The target is a DUF3127 domain-containing protein from Pseudomonadota.

Target sequence: MAVLEGNVAFVNLDEHEVYQGQSTGKYSLVLSLESADADKLAEQGVKLREYEGTKQRKFASKYDVPLFDAEGMDFNGRLTRGSKVRIAYQEGQEHPVHGVSTYLNKVKVLELAEAADGGGDF

Starting nanobody, numbered sequentially: QVQLQESGGGLVQAGGSLRLSCKASGIILIDALTTWYRQAPGKERELVALINRGGSTYTVDSVKGRFTISRDNVQNTVYLEMNNLKPEDTAVYYCNAWSGSPRKQYWGQGTQVTVSS

Folding the sequences together gives this model.
Amino acid sequence: MAVLEGNVAFVNLDEHEVYQGQSTGKYSLVLSLESADADKLAEQGVKLREYEGTKQRKFASKYDVPLFDAEGMDFNGRLTRGSKVRIAYQEGQEHPVHGVSTYLNKVKVLELAEAADGGGDF
Amino acid sequence: QVQLQESGGGLVQAGGSLRLSCKASGIILIDALTTWYRQAPGKERELVALINRGGSTYTVDSVKGRFTISRDNVQNTVYLEMNNLKPEDTAVYYCNAWSGSPRKQYWGQGTQVTVSS
């Protein structure tokens, strides 16, 4: 499975994700997934996290990631939590501890949510 | 000016093979995400295969095992090798490139692939 739809839980696509004050060297997108899609990923060896009854998965890239709008044109806005997206991603090799990696290639913004956490000036 | 030029399309019998080329100028494909899309009459354009800057490749399930994307960095060209072609593969095939500097996608003109039964 290399195309998925989901809702944005966390997004670090403008800059690298930071962990404990240090850049991870990667861009990332965490999606909340429908149970059926989450089950398919789990069958392929991808590890998932559960948060408030939904399954979530991080997709990451060491390269900047192109974003497009629902019509497939260049997306010039900021992707926000709650937005509905379709992604193109790749699975990596299975690691005994971490499972199968998921690498992010492209993001299509299907429905942009109103900025609550990621778009405001605070 | 960025230009992407597709070639290698044509008419082929079912089960046959074709190799599409996307030669670029004004953009360096080793530094770009390069994607083949296709569009059949009356359908939306759909992603077929891509190759990222690190050289990893992806193909959609409907063509997995039949189509192979590759890049020749010396020729600044990305290829789509298409084997065991089916009538369902009939479409205009487009090359797309995105480097992030600028944050703009570029399209080729397309090349027609027609697979007869």

Every structure and every effect on binding described here comes from computation, with no experiment behind it.

## Design 1

What do p.Leu33Ile and p.Thr35Asn in CDR1 do alongside p.Tyr58Lys in CDR2?

Result: Computed binding drops sharply. In the starting nanobody, Leu33 rests against target Pro66, Asn105 and Lys106, Thr35 hydrogen-bonds to that lysine, and Tyr58 lies against target Ala2 and Gln90. The variant has no reliable pose, so the cause is unclear.

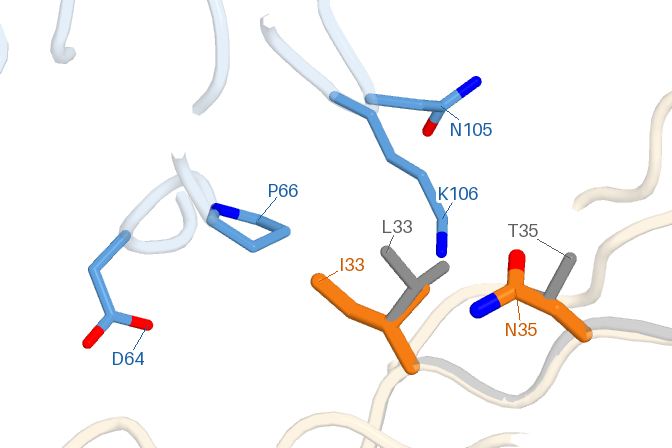
Substitutions p.Leu33Ile and p.Thr35Asn overlaid on the earlier pose near Pro66 and Lys106, with old side chains gray, new ones orange and target residues blue. These views use one predicted model apiece and draw its polar contacts as dashes; the text follows the consensus of the predictions, so the two can differ.

## Design 2

How does p.Leu33Tyr fare with the CDR2 substitutions p.Leu50Thr and p.Tyr58Pro?

Result: Computed binding falls steeply, and the pose shifts. Tyr33 keeps only target Pro66, the shorter Thr50 loses Leu50's contact with target Asn105, and Pro58 meets target Met1 and Gln90. Binder Thr57 also loses its backbone hydrogen bond to Gln90. Thinner packing around target Asn105 may contribute.

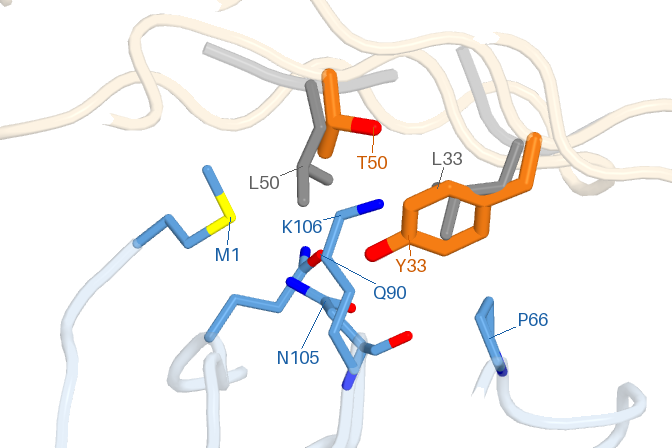
Substitutions p.Leu33Tyr and p.Leu50Thr with target Met1, Pro66, Asn105 and Lys106.

## Design 3

What happens when CDR3 takes p.Ser99Arg, p.Gly100Asn and p.Gln105Ala?

Result: Computed binding goes far down, with no dependable pose. Ser99 and Gly100 only graze target Asp64, whereas Gln105 packs against target Phe68 and hydrogen-bonds to the backbone of Gly72. Alanine cannot make that side-chain bond, though the larger residues could also disturb the loop.

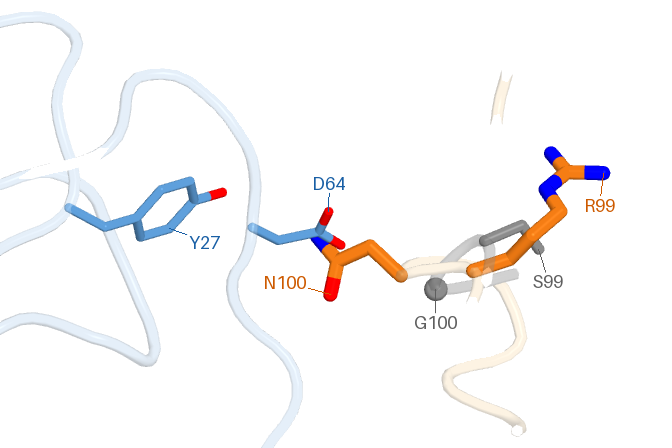
Substitutions p.Gly100Asn and p.Ser99Arg overlaid on the earlier pose beside target Tyr27 and Asp64.

## Design 4

What comes of p.Gly54Asp and p.Thr57Met in CDR2, plus p.Gln105Arg in CDR3?

Result: Computed binding goes down. The nanobody docks differently, with Asp54 forming a salt bridge to target Lys47 and Arg105 bonding to the backbone of target Glu43. These contacts apparently fail to repay the loss of those with target Phe68, Gly72, Asp74 and Gln90.

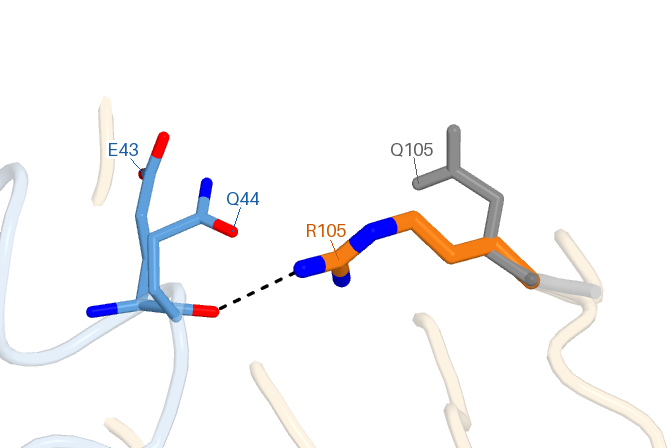
Substitution p.Gln105Arg near target Glu43 and Gln44, with the old binder overlaid on the new pose.

## Design 5

What does p.Trp98Tyr do alone in CDR3?

Result: Computed binding declines. Like tryptophan, tyrosine covers target Asp64, Val65 and Pro66, and it adds a hydrogen bond to Asp64. Elsewhere, binder Thr57 loses its backbone bond to target Gln90, which may offset the gain. The starting nanobody remains the incumbent.

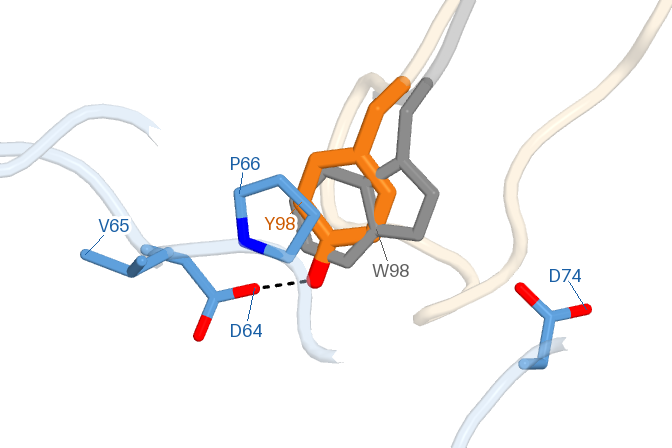
Substitution p.Trp98Tyr against target Asp64, Val65 and Pro66.

## Design 6

What if each CDR changes, through p.Leu29Phe, p.Tyr58Thr and p.Gln105Asn?

Result: Computed binding goes up, making this the new incumbent. Thr58 hydrogen-bonds to the backbone of target Met1 and packs against Met1 and Gln90. Binder Asn105 stays against target Phe68, its shorter amide bonding to Asp74 instead of Gly72. Position 29 makes no lasting contact either way.

Elsewhere, binder Leu47 and Leu50 settle against target Met1, and Tyr37 against Lys106, although the bonds from Thr57 to target Gln90 and Arg103 to target Val65 disappear. The smaller side chains may allow a closer fit, but neither is tested alone.

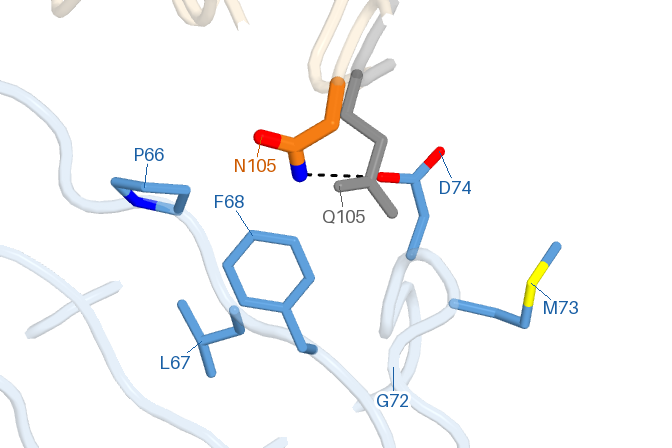
Substitution p.Gln105Asn beside target Phe68, Gly72 and Asp74.

## Design 7

How do p.Gly54Pro and p.Thr58Ser in CDR2 combine with p.Trp98Val in CDR3?

Result: Computed binding plunges, and no convincing pose emerges. Valine removes the ring lying on target Val65 and Pro66, serine lacks threonine's methyl near target Met1 and Gln90, and proline restricts the backbone. Any of these could matter.

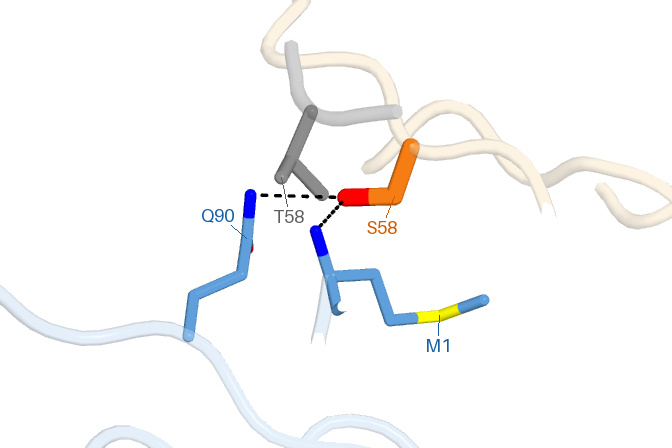
Substitution p.Thr58Ser with target Met1 and Gln90.

## Design 8

What follows from p.Ser56Gln in CDR2 with p.Gly100Tyr and p.Asn105Ser in CDR3?

Result: There is a large fall in computed binding. Tyr100 gains packing on target Asp64, while Gln56 finds no stable partner. Ser105 preserves hydrogen bonding to target Asp74 but loses Phe68. Binder Tyr37 and Asn96 also lose interactions with target Lys106, and Trp98 with Val65, suggesting a looser interface overall.

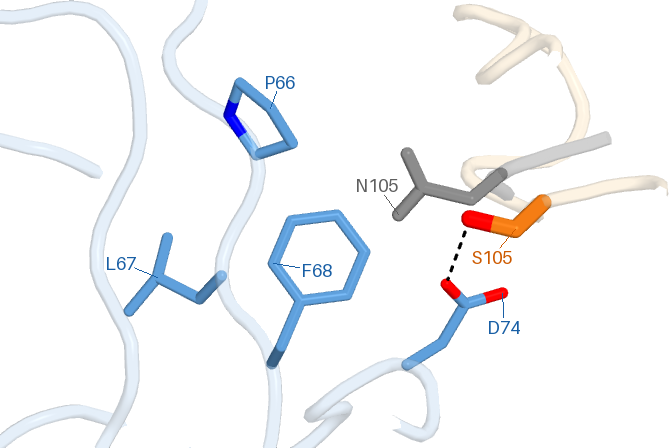
Substitution p.Asn105Ser near target Phe68 and Asp74.

## Design 9

What does p.Trp98Tyr do in the current incumbent?

Result: Computed binding rises, and the substitution is carried forward. Here Trp98 packs only against target Val65 and Pro66. Tyr98 keeps both and adds packing and a hydrogen bond to Asp64, while binder Arg103 gains a salt bridge to target Asp14.

The same substitution lowered computed binding in design 5, so context matters. One possible reason is that the Thr57 bond it cost then is already gone.

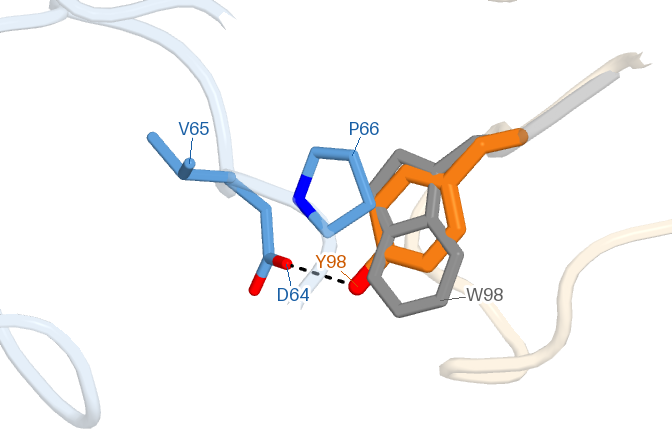
Substitution p.Trp98Tyr beside target Asp64, Val65 and Pro66.

## Design 10

What is the effect of p.Thr35Trp in CDR1?

Result: Computed binding goes down sharply, leaving no trustworthy pose. Thr35 both packs against and hydrogen-bonds to target Lys106. Tryptophan removes the hydroxyl and probably crowds this spot.

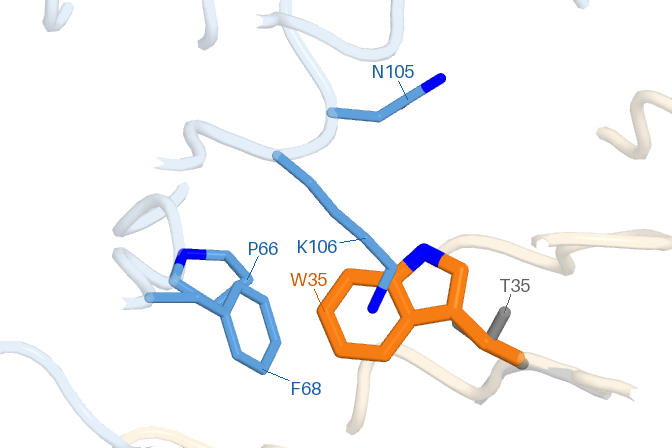
Substitution p.Thr35Trp overlaid on the earlier pose near target Pro66, Phe68 and Lys106.

## Design 11

How does CDR3 respond to p.Gly100Tyr, p.Arg103Gln and p.Asn105Asp?

Result: Computed binding falls a long way, and the pose is uncertain. Neutral glutamine cannot replace Arg103's salt bridges to target Asp14 and Asp64, and Asp105 would put negative charge beside target Asp74. Poorer charge matching is plausible, though Tyr100 may contribute too.

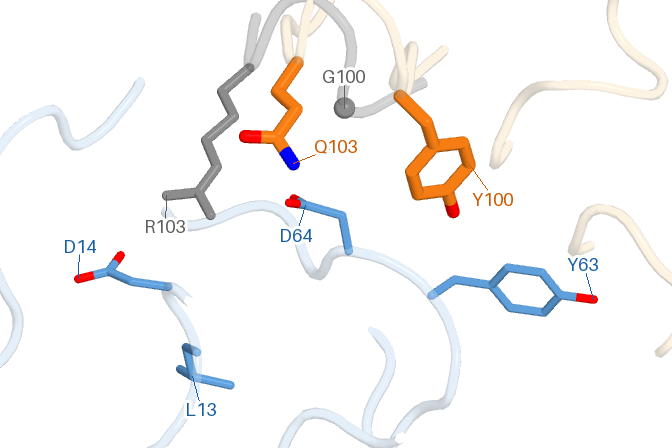
Substitutions p.Arg103Gln and p.Gly100Tyr overlaid on the earlier pose near target Asp14 and Asp64.

## Design 12

What do p.Arg53Tyr, p.Ser56Arg and p.Thr57Asn do to CDR2?

Result: Computed binding decreases. Tyr53 packs against target Tyr63 as arginine did, but Arg56 loses serine's hydrogen bond to target Gln90, and Asn57 loses a faint contact there. That may outweigh the bond binder Arg103 regains to the backbone of target Val65.

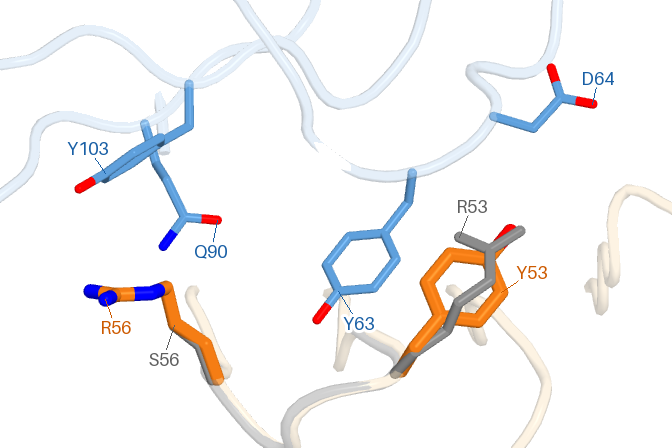
Substitutions p.Arg53Tyr and p.Ser56Arg with target Tyr63, Asp64 and Gln90.

## Design 13

What about p.Arg53Ile and p.Thr58Ile in CDR2, with p.Arg103Phe in CDR3?

Result: Computed binding is much lower, with no credible pose. These hydrophobic side chains can supply neither Thr58's hydrogen bond to target Met1 nor Arg103's salt bridges to target Asp14 and Asp64. Isoleucine also replaces the arginine resting on target Tyr63.

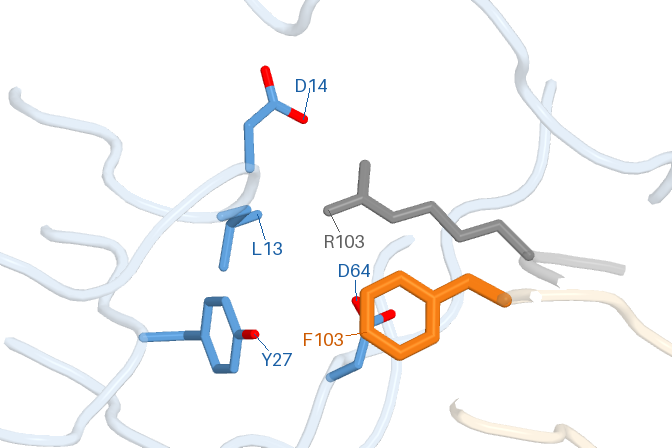
Substitution p.Arg103Phe overlaid on the earlier pose near target Leu13, Asp14 and Asp64.

## Design 14

Where do p.Ile28Glu and p.Leu33Asp in CDR1, plus p.Lys104Arg in CDR3, lead?

Result: Computed binding goes up, and this becomes the incumbent. Asp33 gives up leucine's packing on target Pro66 and Lys106 and merely brushes Asp64. Position 28 still has no steady contact, and position 104 still only skims target Asp74.

The new side chains' contacts do not explain the gain. It may be indirect, since binder Arg53 recovers a salt bridge and a hydrogen bond with target Asp64.

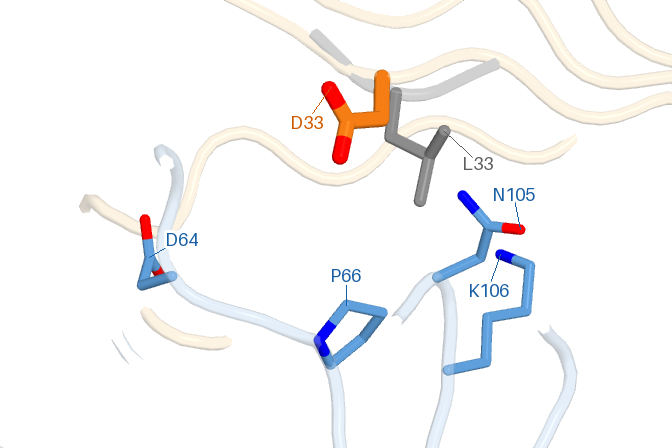
Substitution p.Leu33Asp near target Asp64, Pro66 and Lys106.

## Design 15

What does p.Leu50His change in CDR2?

Result: Computed binding holds about level. Histidine packs against target Met1 and Asn105 just as leucine does, suggesting that filling the space matters more than polarity. The incumbent keeps Leu50.

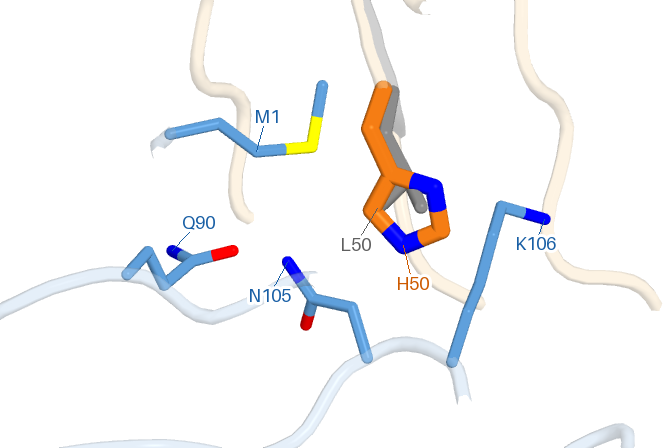
Substitution p.Leu50His beside target Met1 and Asn105.

## Design 16

How does p.Thr35Ser in CDR1 work with p.Arg103Lys and p.Arg104Val in CDR3?

Result: Computed binding goes down. Ser35 keeps the hydrogen bond to target Lys106 but loses the packing. Lys103, although still positive, loses arginine's salt bridge to target Asp14 and its bond to the Leu13 backbone. Val104 remains peripheral. New salt bridges from binder framework Glu44 to target Arg86 and Lys108 evidently do not compensate.

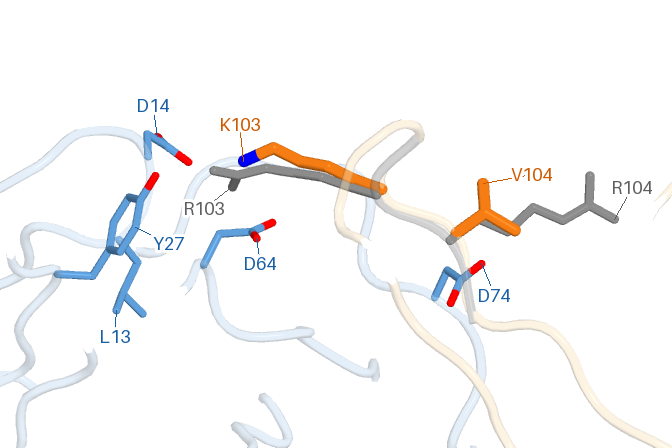
Substitutions p.Arg103Lys and p.Arg104Val with target Leu13, Asp14, Asp64 and Asp74.

## What the predictions favor

Design 14 is the best overall, with computed binding far above the start. It carries p.Ile28Glu, p.Leu29Phe, p.Leu33Asp, p.Tyr58Thr, p.Trp98Tyr, p.Lys104Arg and p.Gln105Asn.

Final sequence: QVQLQESGGGLVQAGGSLRLSCKASGIEFIDADTTWYRQAPGKERELVALINRGGSTTTVDSVKGRFTISRDNVQNTVYLEMNNLKPEDTAVYYCNAYSGSPRRNYWGQGTQVTVSS

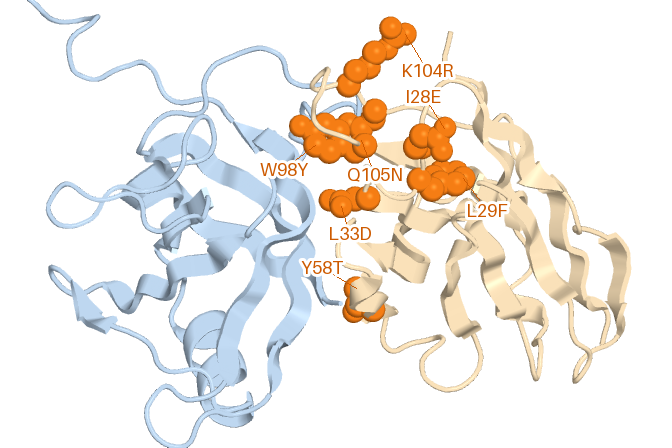
The final complex, with the target pale blue, the binder pale orange and substituted side chains as orange spheres.

The predictions favor arginines at binder positions 53 and 103, facing target Asp64 and Asp14 respectively. In the final setting, position 98 suits tyrosine, which covers target Val65 and Pro66 while bonding to Asp64. Binder position 105 suits a short, neutral amide that reaches both target Phe68 and Asp74.

Small hydroxyl side chains fit elsewhere: Thr35 joins framework Tyr37 at target Lys106, Ser56 bonds to target Gln90, and Thr58 to the backbone of target Met1. Binder Leu47 and Leu50 pack around that methionine, with histidine tolerated at 50.

The predictions argue against bulk at 35 and, less directly, against replacing Arg103, removing the ring at 98 or putting an acid beside target Asp74. Most substitutions come in groups, so these preferences are largely inferences.